A binder for the DUF98 domain-containing protein faces a mixed chemical surface. The site combines small hydrophobic side chains with histidines, glutamates and arginines, so covering its nonpolar parts also means accommodating polar and charged groups that would otherwise face water.

Target sequence: MNGPEIEELLALFPGEPLAVSVVPADALPEPYRNLLVHEHHMTVTVEAHYRGPVDVRVLQSRRENSHYSREILLIHRSTHKVVQSGIVRIDLSLTSPEVREEILAERTPLGRILIDRGVMRRVHPTAYLRIEPGNRTEEWFGQRAVCYGRLAVLVLDERPAIEVLEVVAP

Starting design, a 72-residue minibinder: QKKGEKFPLPGIMNQIIAAMPPVPEKFDSEEDMEDYFENLAKFLDFLSKTPKEKFKGKTKEEIDKMFEEFLQ

The two are predicted to dock like this:
């Protein structure tokens, strides 16, 4: 399955450039390998790693035809630290009305919505990323450090409904 | 997932996680919250270290027993 190019997702929300290289999964140092290299739920994985719930903050969103896109941060609730950034592009026509309503409410992390609604899905990681320190990662995480991320496609009911860039905090 | 229902292989990791009890809205203490997520982290580690084919056809209860053995 071919996934999005990172430039396609970044172009949805123009900002400071990222210096990115694609790396194999086994080149990711821990804990980033454990956080990124899996086919289950990113939100659950991040909550388990940080030992607490996370909240979503939507930085920007846009809607074009049946697609809804957003740039987000996941915030660890008890420490208020940003633990993940992301860009999500969702084909809303492939979501149920109930899931769509919760997505558009912008209150709940996407992974949490899908779990709570029992959505049958498969996760297809398509690339793992090393991201050099720079202004955009500093804007997201408040520090200049190497970051790691992934690109993935989420297949809902056998259709590729969601494209994601997910970057975990250094 | 209904009690006793078996997990099919497609999307099996997502199905197993979806069958877990939901995160409580409130915890009695910060320690209880940390314990909950620590156990969750151990469960995710168990899932990542077990070939997914071993979960095919298992019930939730059978997977819980496999997890208990993993922790030993």
């Amino acid at each position: 399955m071919n996934g999005p190019e990172i430039e396609e997702l970044l172009a949805l929300f123009p900002g400071e450039p990222l210096a990115v290289s694609v790396v194999p999964a086994d080149a990711l140092p821990e804990p980033y390998r454990n956080l990124l290299v899996h086919e289950h739920h990113m939100t659950v994985t991040v909550e388990a790693h940080y030992r607490g719930p996370v909240d979503v903050r939507v930085l920007q969103s846009r809607r074009e035809n049946s697609h809804y896109s957003r740039e987000i941060l996941l915030i660890h609730r008890s420490t208020h630290k940003v633990v993940q950034s992301g860009i999500v592009r969702i084909d809303l026509s492939l979501t149920s009305p109930e899931v769509r309503e919760e997505i558009l409410a912008e209150r709940t992390p996407l992974g949490r919505i899908l779990i709570d609604r029992g959505v049958m899905r498969r996760v297809h990681p398509t690339a793992y990323l090393r991201i050099e320190p720079g202004n955009r990662t500093e804007e997201w995480f408040g520090q200049r450090a190497v970051c790691y991320g992934r690109l993935a496609v989420l297949v809902l009911d056998e259709r590729p409904a969601i494209e994601v860039l997910e970057v975990v905090a250094p | 997932q209904k009690k006793g229902e078996k997990f099919p292989l497609p999307g099996i990791m997502n199905q197993i996680i979806a069958a877990m009890p939901p995160v409580p809205e409130k915890f009695d203490s910060e320690e209880d919250m940390e314990d909950y997520f620590e156990n969750l982290a151990k469960f995710l580690d168990f899932l990542s270290k077990t070939p997914k084919e071993k979960f095919k056809g298992k019930t939730k209860e059978e997977i819980d027993k496999m997890f208990e053995e993993f922790l030993q």

Every structure and outcome here reflects a model's prediction, not a laboratory measurement. Initially, the binder's first helix sets Asn14 and Ile17 against the target loop spanning Glu39 to His41. Its second helix lays Phe37, Leu40 and Leu44 over the region around target Val44, Ala48 and Pro53.

## Mutant 1: V23R

By the model's reckoning, V23R is a stronger binder than the starting design. In a binder loop, Val23 only grazes target Arg112. Arginine lies against that residue and forms a salt bridge with target Glu47. The pairing apparently outweighs the nearby positive charges of target Arg77 and Arg112, as well as hydrogen bonds that binder Asn14 loses as the pose shifts. V23R is carried forward.

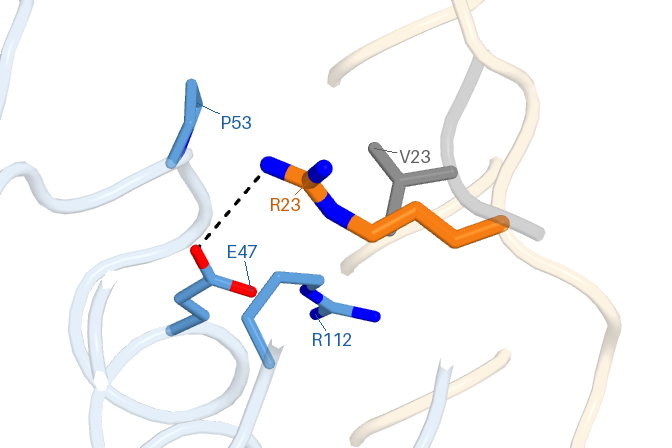
V23R near target Glu47, Pro53 and Arg112, with the old side chain gray, the new one orange and target residues blue. These views use one predicted model apiece and draw its polar contacts as dashes; the text counts only contacts that most of the models share.

## Mutant 2: K3I/L44E

K3I/L44E is predicted to bind far less avidly than the best design so far. Binder loop residue Lys3 has no stable contact, whereas Leu44 rests on target His40 and Val44. The mutant cannot be placed reliably. Burying a carboxylate against valine is the plausible cause, although the substitutions are not separated. Both are dropped.

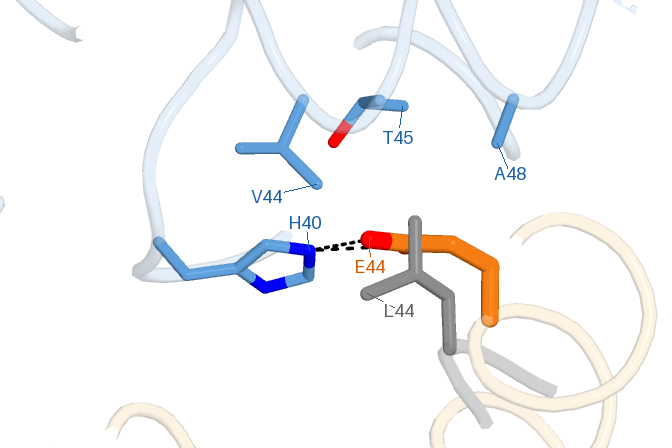
L44E with target His40, Val44, Thr45 and Ala48.

## Mutant 3: K3R

K3R and the best design so far are predicted to bind about equally. Arginine preserves the loop's charge and merely brushes target Glu158, apparently adding little. Lys3 stays.

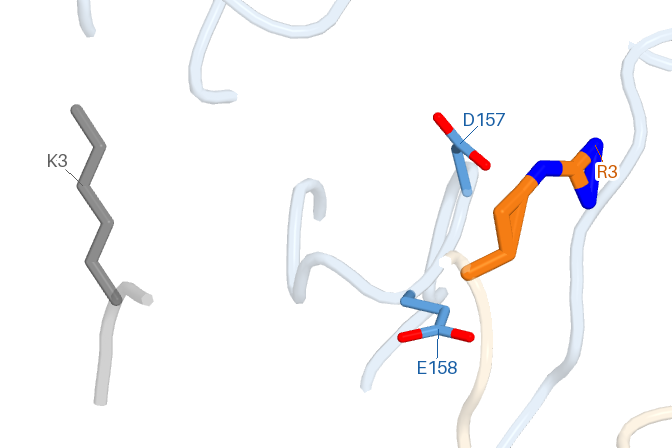
K3R near target Asp157 and Glu158, with the old binder overlaid on the new pose.

## Mutant 4: M13F

With M13F, the complex is expected to form less readily. Met13, in the binder's first helix, leans on target Glu39. Phenylalanine gives up that contact and scarcely reaches target Arg121, and the pose shifts. A large nonpolar ring may suit this polar edge poorly. The substitution is discarded.

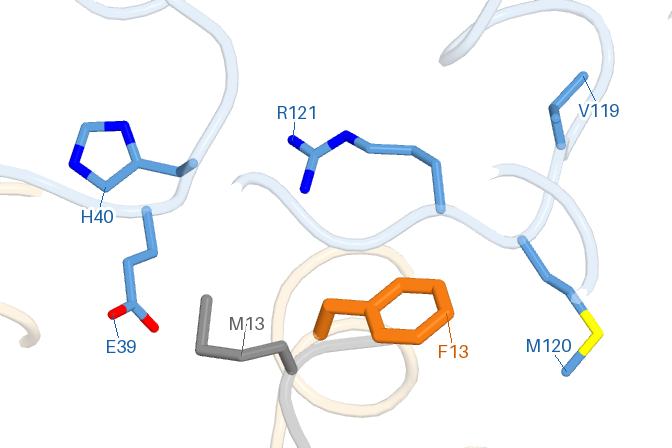
M13F with target Glu39, His40, Met120 and Arg121.

## Mutant 5: K2Y

The model rates K2Y about as good a binder as the best design so far. Binder loop residue Lys2 has no regular partner. Tyrosine nestles among target Asn2, Gly3, Val153 and Pro160 and hydrogen-bonds to target Glu163, while its neighbors engage the target's amino terminus. The contacts do not explain the lack of gain, and K2Y is not kept.

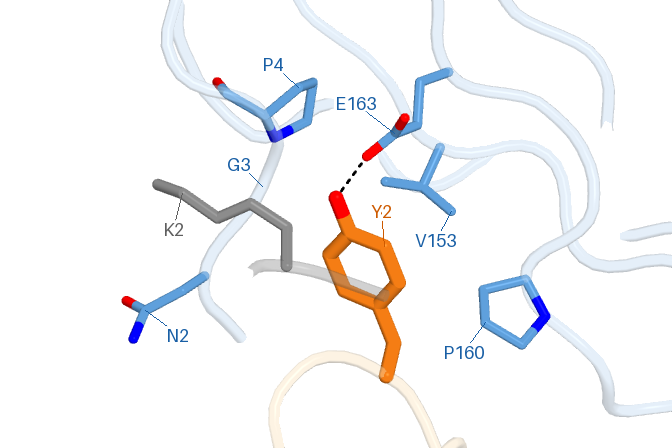
K2Y near target Asn2, Gly3, Val153, Pro160 and Glu163, with the old binder overlaid on the new pose.

## Mutant 6: A41I/L44S

A41I/L44S is expected to bind much less avidly than the best design so far. In the binder's second helix, Ala41 meets target Ala48, and Leu44 covers target His40 and Val44. After substitution, no dependable binding arrangement emerges. Isoleucine may crowd one spot, serine may leave the other uncovered, or both. Neither is retained.

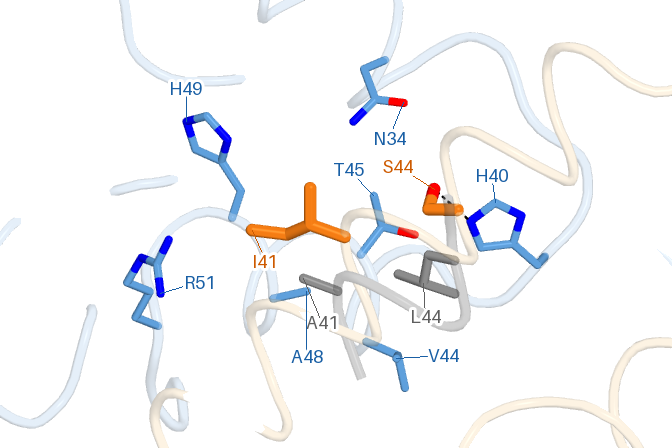
A41I/L44S with target His40, Val44, Ala48 and Arg51.

## Mutant 7: M13H/F37Y

Set against the best design so far, M13H/F37Y is predicted to bind tighter. Binder Tyr37 preserves phenylalanine's contacts with target Glu47, Arg51, Gly52 and Pro53 and adds a hydrogen bond to Glu47. Binder His13 sits against target His40, whereas methionine touches Glu39. In the shifted pose, binder Gln15 gains contact with target Met120, and binder Ile17 with target His40 and Val44. Adding a hydroxyl while keeping the ring makes chemical sense, but either substitution could supply the gain. Both are carried forward.

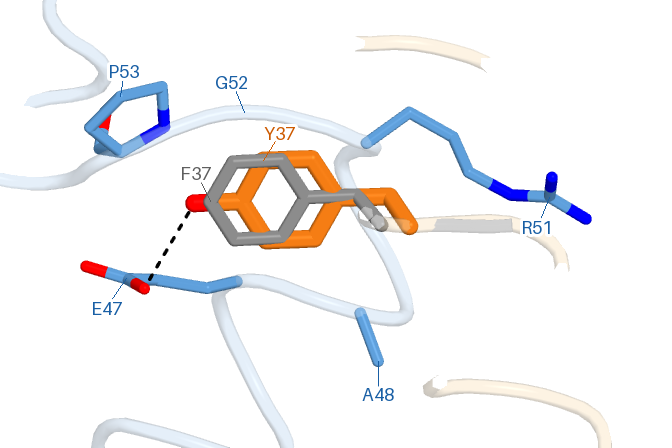
F37Y with target Glu47, Ala48, Arg51, Gly52 and Pro53.

## Mutant 8: N14G/R23K

With N14G/R23K, the modelled complex forms less readily. In the best design so far, binder Asn14 hydrogen-bonds to target His41 and the Glu39 backbone; glycine holds no lasting contact. Binder Lys23 keeps the salt bridge to target Glu47 but loses arginine's packing against target Arg112. Either loss, or the accompanying change of pose, could be responsible. The pair is dropped.

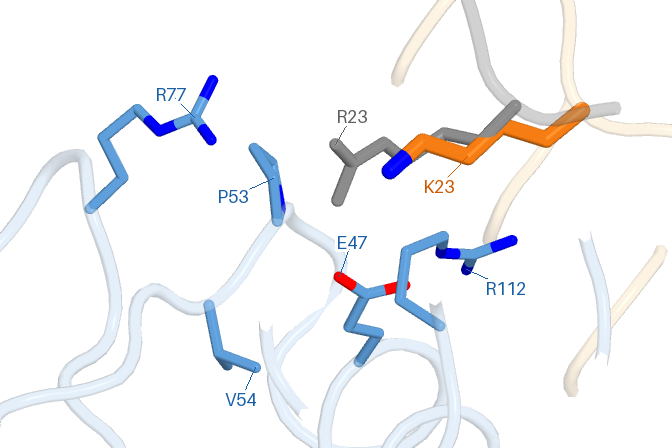
R23K with target Glu47, Arg77 and Arg112.

## Mutant 9: E34M/L40F

By the model's estimate, E34M/L40F is a weaker binder than the best design so far. In the binder's second helix, Met34 reaches target Arg51, where glutamate has no steady partner. However, Leu40 spans target Val44 and Ala48, while phenylalanine meets only Val44, and binder Ile17 and Leu44 lose touch with that valine. The ring may displace its neighbors, though its effect is not isolated. Neither substitution is kept.

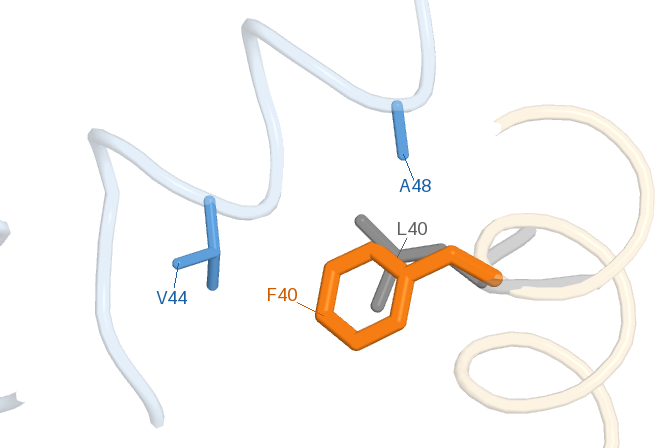
L40F with target Val44 and Ala48.

## Mutant 10: L9G

L9G is predicted to bind less avidly than the best design so far. Neither residue at this binder loop position engages the target consistently, yet the pose moves, and binder Gln15 and Ile17 lose their packing. Glycine's flexibility may unsettle the first helix. Leu9 stays.

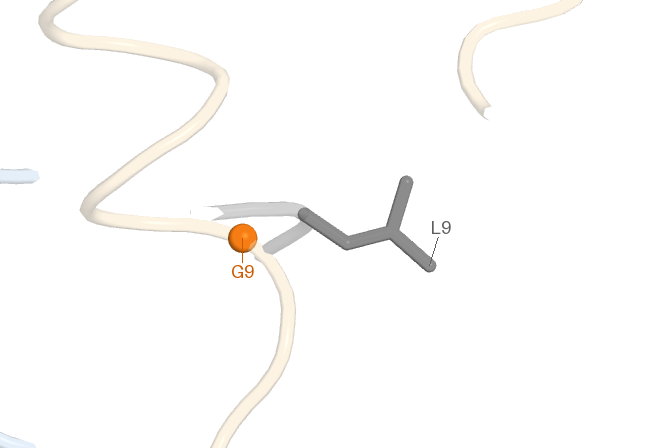
L9G, with no target residue close enough to draw.

## Mutant 11: R23K/Y37I

Compared with the best design so far, R23K/Y37I has far weaker predicted binding. Binder Arg23 and Tyr37 both bond to target Glu47, and with both replaced the model finds no convincing placement. Lysine can preserve the salt bridge, as mutant 8 shows, so suspicion falls on isoleucine, which lacks tyrosine's flat ring and hydroxyl. Lysine may still contribute, and both are rejected.

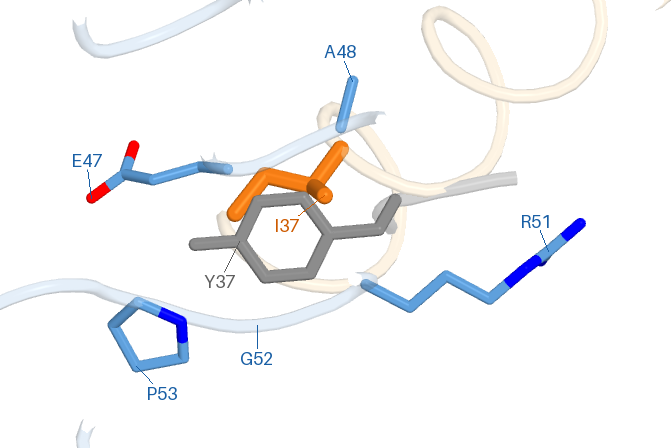
Y37I with target Glu47, Ala48, Arg51, Gly52 and Pro53.

## Mutant 12: R23Q/A41R

With R23Q/A41R, the complex is expected to form much less readily. Binder Gln23 trades the salt bridge to target Glu47 for a hydrogen bond to target Arg112. Binder Arg41, replacing a marginally engaged alanine, bonds to the target's Ala48 backbone but brings positive charge beside target Arg51. The pose shifts, and binder Tyr37 also loses its Glu47 hydrogen bond. Lost pairing and new repulsion may both matter. Neither substitution is retained.

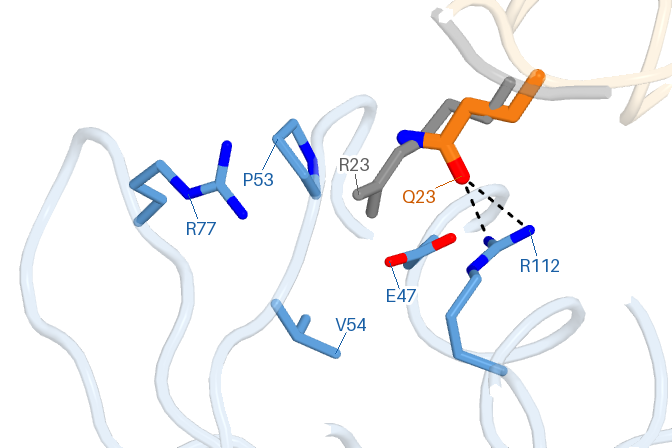
R23Q with target Glu47, Arg77 and Arg112.

## Mutant 13: E25D

In the model's view, E25D roughly matches the best design so far. Either acidic side chain in this binder loop only skims target Arg77. A new backbone hydrogen bond from binder Tyr37 to target Arg51 brings no evident benefit, and Glu25 stays.

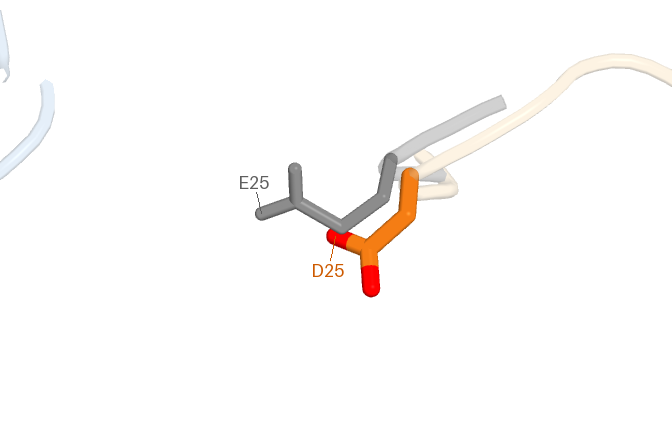
E25D, with no target residue near enough to show.

## Mutant 14: P21F

P21F is predicted to bind more avidly than the best design so far. Neither proline nor phenylalanine in this binder loop makes a persistent target contact. Elsewhere, binder Asn14 and Ile17 gain packing against target Ile115, while Ile17 leaves target Val44. Replacing proline may let the first helix settle differently, but the contacts establish no cause. P21F is carried forward.

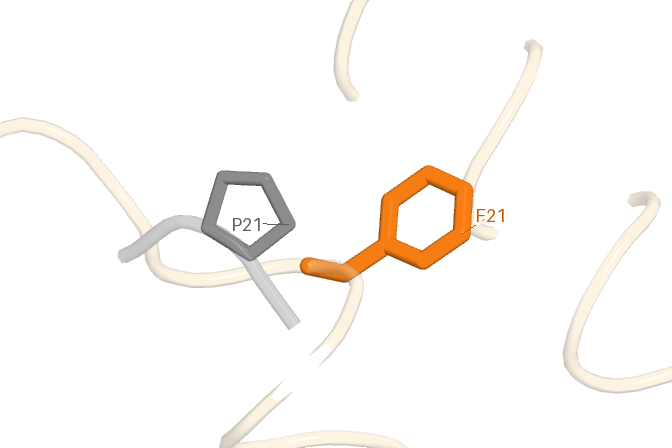
P21F, with no target residue within drawing range.

## Mutant 15: S48N

S48N and the best design so far have about the same computed affinity. Unlike serine, Asn48 in the binder's second helix hydrogen-bonds to target His40, and binder Asn14 gains a bond to the target's Arg121 backbone. These bonds may only repay the cost of displacing water. Ser48 stays.

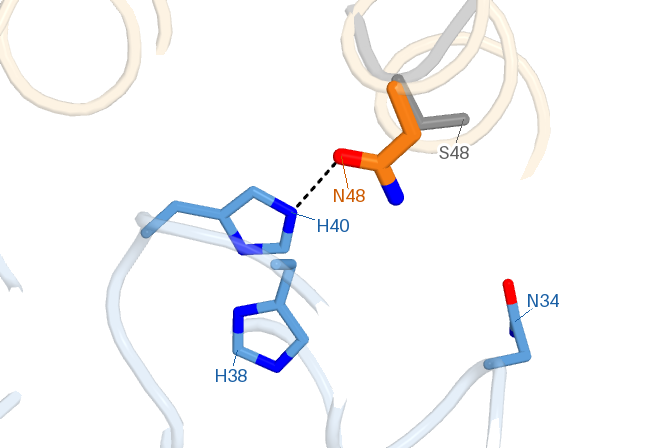
S48N with target Asn34, His38 and His40.

## The resulting design

The best design overall is V23R/M13H/F37Y/P21F, reached in mutant 14 and predicted to bind far better than the start, with a confidently modelled interface.

Final sequence: QKKGEKFPLPGIHNQIIAAMFPRPEKFDSEEDMEDYYENLAKFLDFLSKTPKEKFKGKTKEEIDKMFEEFLQ

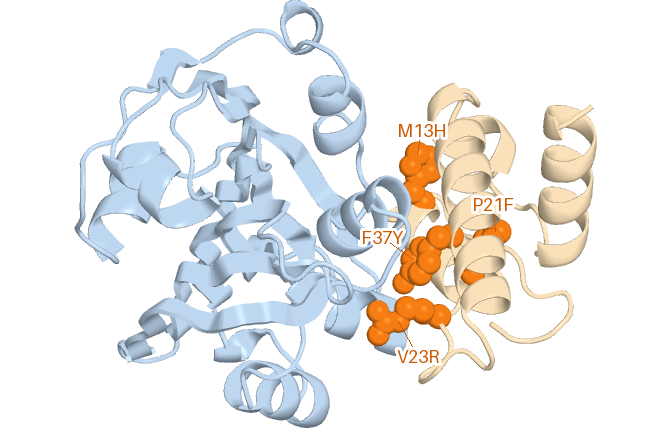
The final complex, with the target pale blue, the binder pale orange and side chains that differ from the start as orange spheres.

The predictions favor a hydrophobic core bordered by matched polar groups. Binder Leu40 and Leu44 provide aliphatic cover for target Val44. Target Glu47 receives a positive partner in binder Arg23 and a hydrogen bond from binder Tyr37, whose ring lies along target Arg51 to Pro53. In the binder's first helix, polar His13, hydrogen-bonding Asn14 and nonpolar Ile17 together engage target His40, His41 and Ile115, while binder loop residue Lys52 pairs with target Glu39. Leu9 and Phe21 appear to support the binder indirectly.

The predictions disfavor glycine at binder position 9 and phenylalanine at 13. With the caution due to paired substitutions, they also argue against a charged or small polar residue at 44, added bulk at 40 or 41, and removing the amide at 14, the charge at 23 or the ring at 37. Extra peripheral contacts alone bring no clear predicted gain.